Substitutions in a helical minibinder against a Thermotogota flavodoxin-like domain

The starting design is a 63-residue minibinder that lays two helices against a flavodoxin-like domain-containing protein from Thermotogota. All structures and binding effects described here come from computation rather than experiment.

Target: MKTCILYAGKYGTTEHIAKMIQSKLGNDAVLINLTDQKKPDISAAERVVIGSGVYMGKARKEVRHFCKTRASELSSKRTALYLCCMENVEAEVEKYFQKAFPEAVLSKAIVHRRFPGALVRSQKEGWMTRAMFERMRQTNAERKEPVEQWVAAFVETITR

Starting design: SKKRDEKRFKEFMKLFSALIDLGFSPQKLLDLVDEFNKVIKSGSDKKFKKFMKKVQKLVREAQ

Predicted starting complex, target first:
């Protein structure tokens, strides 16, 4: 099944999750960073995974804009959604999803899931950002979360 | 300048570390990282002073 994994983040976590999903789906999955490719051709994709980081209560504008303008096209595809955030209270995370995705997209998604938010995996981030995240990680229980297991469960759900 | 930004980072990191030690919300800490990066990128002295006053207030209120 041809899959597009569309994502936008700031600090590398959203991309890291996207790469883990691609690895489990295999060769039919293509990564598309919406900050680099704002108008991707998804016409050949049967499944679309859409992911974003959350900052100041909002998903990235590239993801919000894509979902608003392409909602009709997405309605004909198998969709799955994720957000990377530090918030873990279920009711608050659900508010993030409702703000990030149009109702038509969110209600039709096979699944939507939260993943951890404060992992710096890219050397593109400046040294100040890396230092701030390292300081956060020294006291943050989220760095012990079983992200690999959560990604595997997410992929299992979307491949049924 | 790089030296100005490093000095500002050191000033912010003192307050940021204090918020962490006081148990400040991890998502709010991530939001402060994002705001700091935006303020530094702007190059604006006014925005930095306003941001630091905001963060100083957060530290006082968390104590």
């Amino acid at each position: 099944m041809k899959t597009c994994i569309l994502y936008a983040g700031k600090y590398g976590t959203t991309e890291h999750i996207a790469k883990m999903i691609q690895s489990k789906l295999g060769n039919d999955a293509v990564l598309i960073n919406l900050t680099d490719q704002k108008k991707p051709d998804i016409s050949a994709a049967e499944r679309v995974v859409i992911g974003s980081g959350v900052y100041m209560g909002k998903a990235r504008k590239e993801v919000r804009h894509f979902c608003k303008t392409r909602a009709s096209e997405l309605s004909s595809k198998r969709t799955a959604l994720y957000l990377c955030c530090m918030e873990n209270v279920e009711a608050e995370v659900e508010k993030y999803f409702q703000k990030a995705f149009p109702e038509a997209v969110l209600s039709k998604a096979i699944v939507h899931r939260r993943f951890p938010g404060a992992l710096v995996r890219s050397q593109k981030e400046g040294w100040m950002t890396r230092a701030m995240f390292e300081r956060m990680r020294q006291t943050n229980a989220e760095r012990k979360e079983p992200v690999e297991q959560w990604v595997a469960a997410f992929v299992e759900t979307i491949t049924r | 300048s790089k030296k100005r930004d490093e000095k500002r980072f050191k000033e912010f990191m003192k307050l940021f570390s204090a918020l962490i030690d006081l148990g400040f919300s991890p998502q709010k800490l991530l939001d402060l990282v994002d705001e700091f990066n935006k303020v530094i990128k702007s190059g604006s002295d006014k925005k930095f002073k306003k941001f630091m006053k905001k963060v100083q207030k957060l530290v006082r209120e968390a104590q």

Binder helix 1 runs along a target helix, with F9, F12, M13, F16 and I20 covering target W127, M128, M132 and M136, and D21 forming a salt bridge with target R135. On helix 2, L30 and V33 meet target F133, while Q27 and D31 hydrogen bond to the target backbone. D34 pairs with target K10, and N37 hydrogen bonds to target Y11 and T129. Each design is compared with the baseline, the best sequence so far. Residues belong to the binder unless marked as the target's.

1. I20V/Q27H is predicted to be deleterious. In helix 2, Q27 hydrogen bonds to the backbone of target V54, M86 and E87, whereas histidine keeps only a backbone bond to target E87. In helix 1, the smaller V20 loses target M136. A ring may be less able than a flexible amide to reach this backbone, although either substitution could contribute.

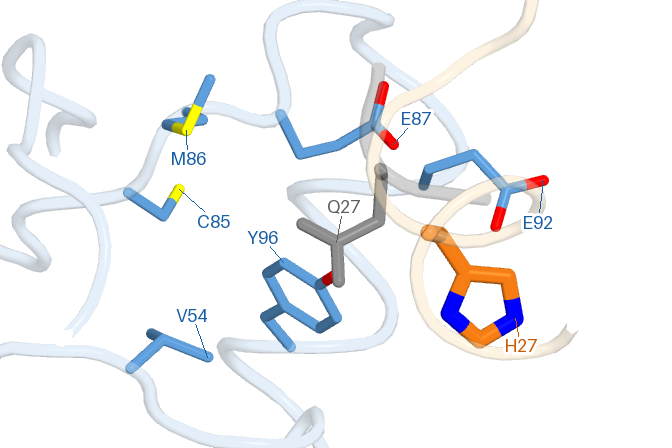
Q27H beside target V54, M86 and E87, with the old side chain gray, the new one orange and target residues blue. Dashes in these pictures mark polar contacts in a single prediction; the text counts only contacts that most of the models share.

2. Q27N/D31G is predicted to bind more weakly. The shorter N27 bonds to target E87 and E92 but gives up target V54 and M86. Glycine removes both the packing of D31 on target M56 and the bond to its backbone. Helix 2 thus appears less well anchored, and glycine may also destabilize it.

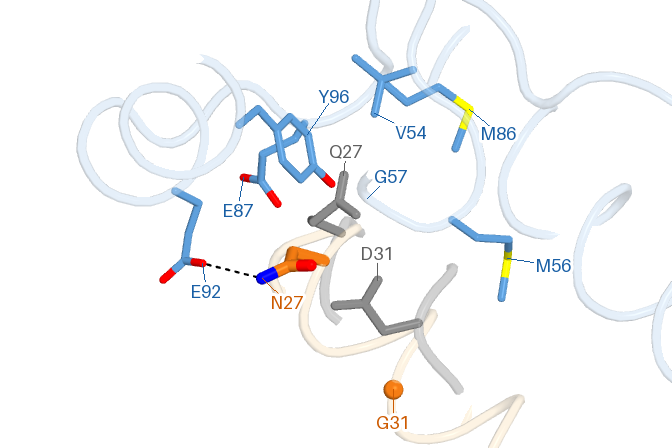
Q27N and D31G with target V54, M56, M86, E87 and E92.

3. With F16I/N37S, predicted binding is greatly reduced, and no reliable pose emerges. In the baseline, F16 covers target M132 and M136, and N37 bonds to target Y11 and T129. Both replacements are smaller and may fall short of these partners.

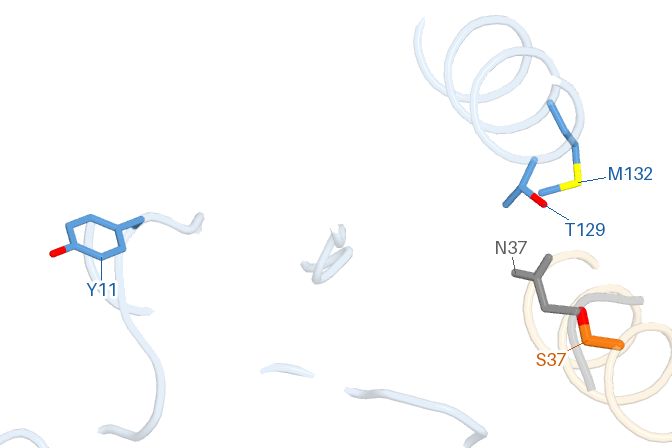
N37S near target Y11, T129 and M132.

4. F12L/F24M is predicted to be beneficial and becomes the baseline. L12 packs on target M132 as phenylalanine does, while loop position 24 has no persistent target contact with either side chain. Elsewhere, F16 gains target R135 and L30 gains target R121, but Q27 loses its bond to target V54. These mixed changes do not clearly explain the gain.

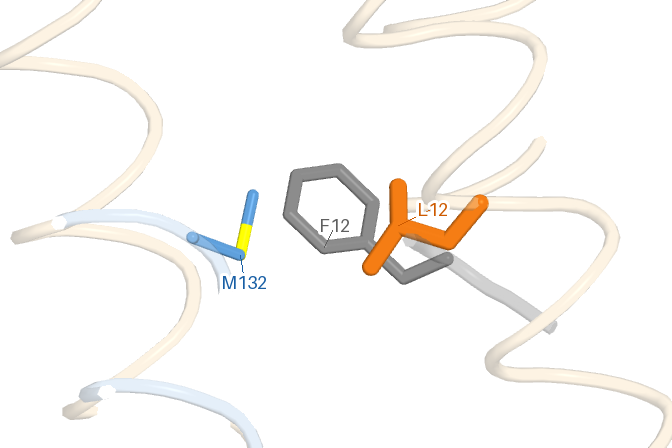
F12L beside target M132.

5. For Q27E/V33K, predicted affinity is much lower, with no dependable placement of the binder. Glutamate cannot donate a hydrogen bond as the Q27 amide can, and it brings negative charge toward target E87. Lysine puts a charge where V33 meets the nonpolar target M132 and F133. Either mismatch could be responsible.

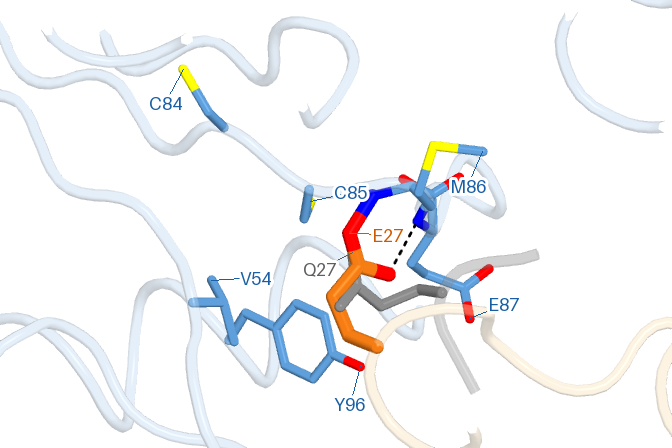
Q27E near target C85, M86, E87 and Y96.

6. Q27R/L29H/I40V is predicted to be strongly deleterious, leaving the pose unresolved. All three lie in helix 2, where the baseline has Q27 against target M86, E87 and Y96, L29 against target M136, and I40 against target M128. Arginine may be too long for the glutamine site, but its effect cannot be separated from the others.

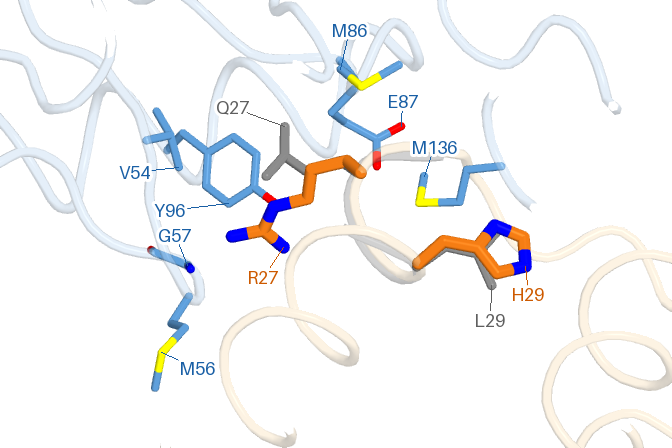
Q27R and L29H with target M86, E87, Y96 and M136.

7. F9Q/L30F is predicted to bind far more weakly and yields no credible complex. Glutamine replaces the aromatic ring that spans target W127, M128, A131 and M132, probably leaving that patch poorly covered. Phenylalanine may crowd the space that L30 fills among target M86, R121 and F133.

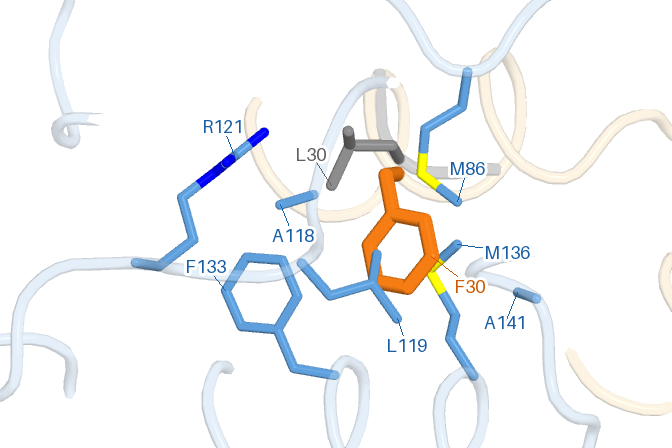
L30F among target M86, R121, F133 and M136.

8. Predicted binding is sharply reduced by P26A/V33N, and the binder's position becomes uncertain. P26, at the start of helix 2, rests on target M86 and R143, and alanine offers less surface there. Asparagine, like lysine in design 5, places a polar group against target M132 and F133, suggesting that position 33 needs a hydrophobic side chain.

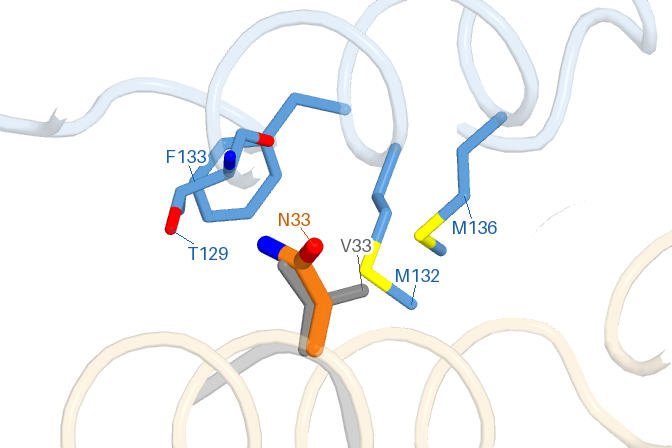
V33N near target T129, M132, F133 and M136.

9. S25K/D31Y/N37T has much lower predicted affinity. Y31 keeps the backbone bond to target M56 and adds packing on target Y55, and T37 still bonds to target T129. However, K25 in the loop loses the serine's hydrogen bond to target E87, and Q27 lets go of target M86 and E87. Disturbed anchoring at the start of helix 2 may outweigh the added aromatic contact.

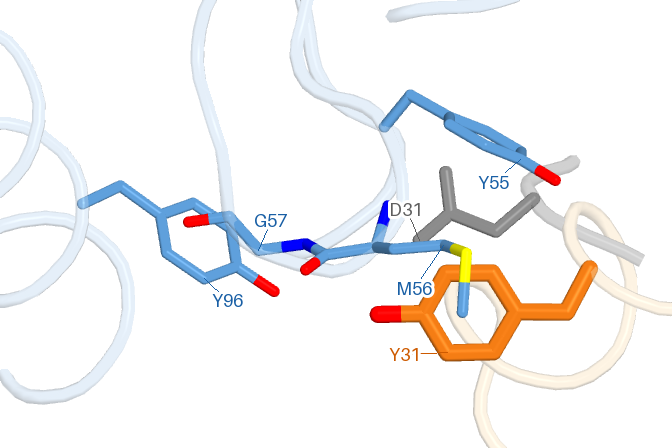
D31Y beside target Y55, M56 and G57.

10. P26Y/N37P is predicted to be deleterious. Y26 reaches beyond target M86 to target E87, L119 and M136, but the binder shifts and Q27 loses its bond to the target M86 backbone. P37 exchanges the bond to target T129 for packing on target M128 and probably distorts helix 2. The new contacts seem not to repay these losses.

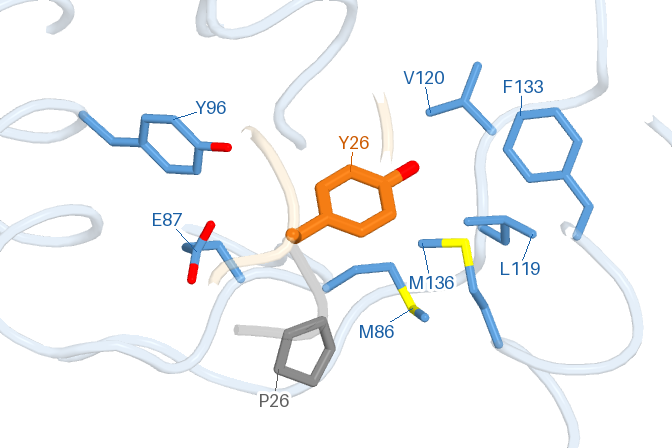
P26Y with target M86, E87, L119 and M136.

11. P26L/Q27Y is predicted to bind much more weakly. L26 keeps target M86 and adds target M136, but Y27 touches only target Y96 and makes no backbone bond. L30 also comes away from target M86 and R121. Aromatic packing appears to be a poor replacement for the glutamine's hydrogen bonding.

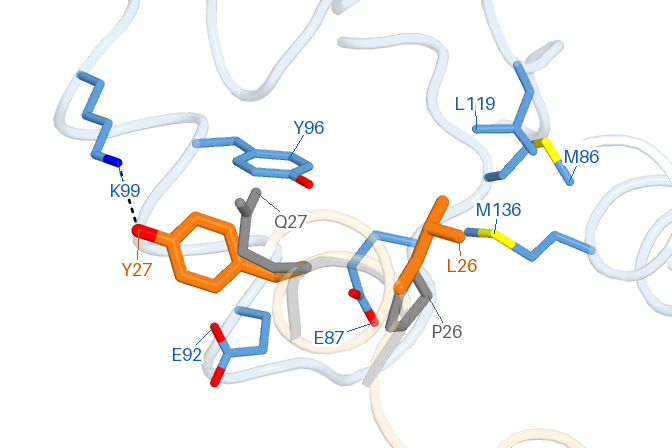
Q27Y and P26L with target M86, E87, Y96 and M136.

12. With M13I/S25K/Q27E, predicted binding is again greatly reduced, and no convincing pose is found. Branched isoleucine may fit poorly where flexible M13 lies on target M132 and R135. The other two substitutions remove the serine hydroxyl and glutamine amide that bond to target E87 and M86, respectively. Both also occur in earlier designs with large predicted losses, though never alone.

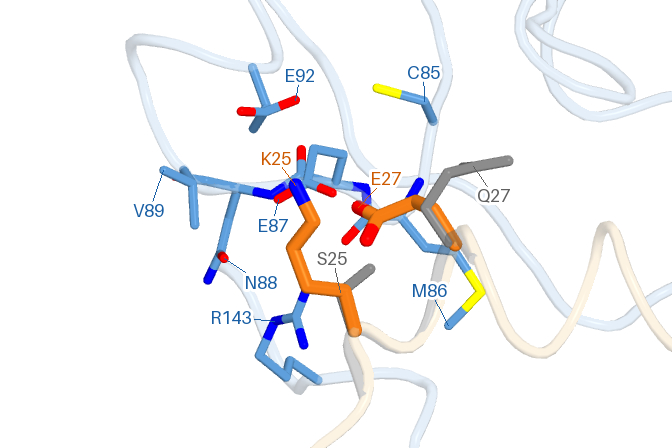
Q27E and S25K near target M86, E87, N88 and E92.

13. L12M/E35D is predicted to bind more tightly and is carried forward. M12 retains the contact with target M132, so this position accepts several hydrophobic shapes. In helix 2, D35 packs on target M56, which E35 only grazes. Helix 1 also gains contacts with target W127, M128 and M136, though F16 loses target R135. Slightly better seating of the helices is a plausible cause.

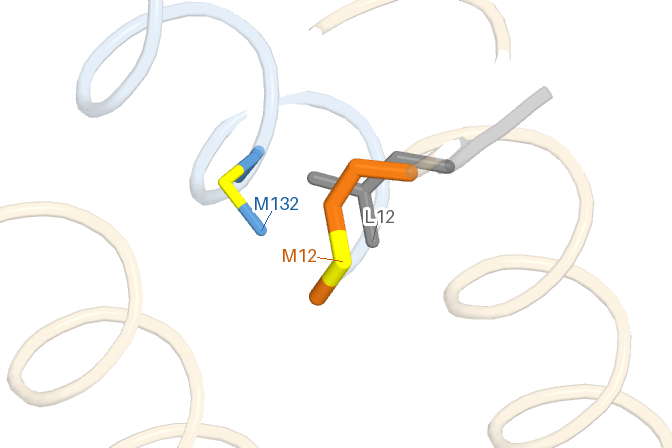
L12M beside target M132.

14. F9V/I20D/L29I is predicted to be strongly deleterious, with no trustworthy binding mode. Valine has much less surface than F9 to offer the patch around target W127. Aspartate places a charge where I20 packs on target R135, M136 and T139, and isoleucine alters the shape presented to target M136. Lost hydrophobic coverage along helix 1 is a likely contributor.

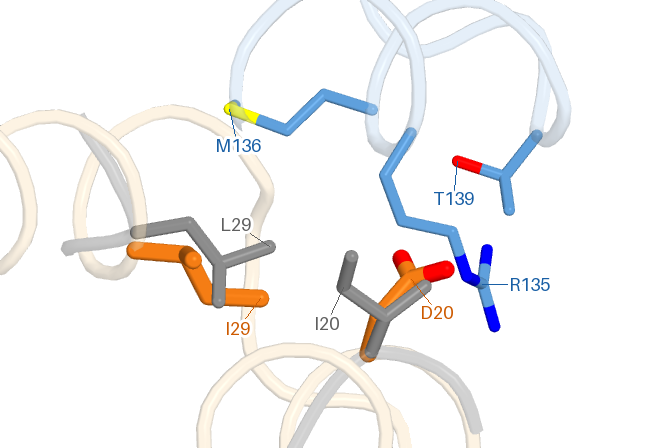
I20D and L29I with target R135, M136 and T139.

15. Predicted affinity is far lower for I20E/F36D. E20 forms a salt bridge with target R135 but abandons target M136 and T139. In helix 2, D36 makes no lasting contact where F36 covers target M128 and M132. The binder shifts, and F9 leaves target W127. The new ion pair apparently cannot offset the lost nonpolar packing.

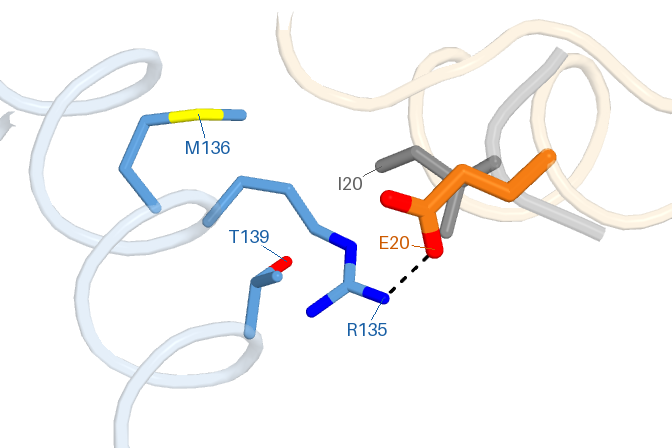
I20E near target R135, M136 and T139.

16. I20V/S25D/L29S is predicted to be beneficial and becomes the baseline. V20 packs on target M136 and T139 while releasing target R135, and the small S29 still touches target M136. D25 replaces the hydrogen bond to target E87 with a nearby like charge, which does not explain a gain. Aspartate can cap a helix, however, and may steady helix 2, where Q27 regains the target E87 backbone and L30 regains target Y55. The result also suggests that Q27H is the costlier substitution in design 1, although the backgrounds differ.

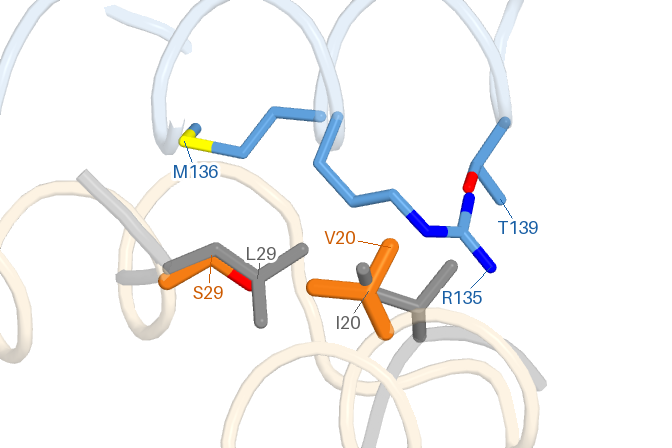
I20V and L29S with target R135, M136 and T139.

Design 16 is the best overall. It carries F12M/I20V/F24M/S25D/L29S/E35D and is predicted to bind far more tightly than the starting design, with a confidently modelled interface.

Final design: SKKRDEKRFKEMMKLFSALVDLGMDPQKSLDLVDDFNKVIKSGSDKKFKKFMKKVQKLVREAQ

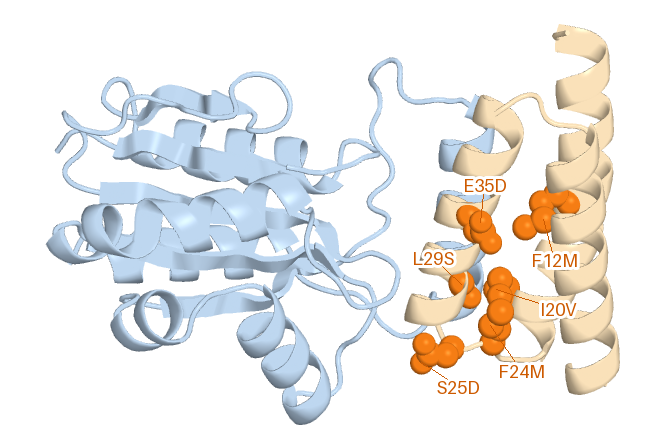
The final complex, with the target pale blue, the binder pale orange and side chains that differ from the start as orange spheres.

The predictions favor a binder that covers the target's methionine-rich helix with nonpolar side chains: aromatic rings at 9, 16 and 36, methionine at 13, leucine at 30, and small hydrophobic residues at 20 and 33. They also favor P26 against target M86 and a precise polar edge, with Q27 and D31 bonded to the target backbone, D21 paired with target R135, D34 with target K10, and N37 bonded to target T129. Positions 12, 24, 25, 29 and 35 allow some adjustment. Replacing Q27, putting acids at 20 or 36, placing polar groups at 33, shrinking F9, and introducing lysine at 25 or proline at 37 all accompany weaker predicted binding. Because every design combines substitutions, these preferences are inferences, firmest where they recur, as at position 27.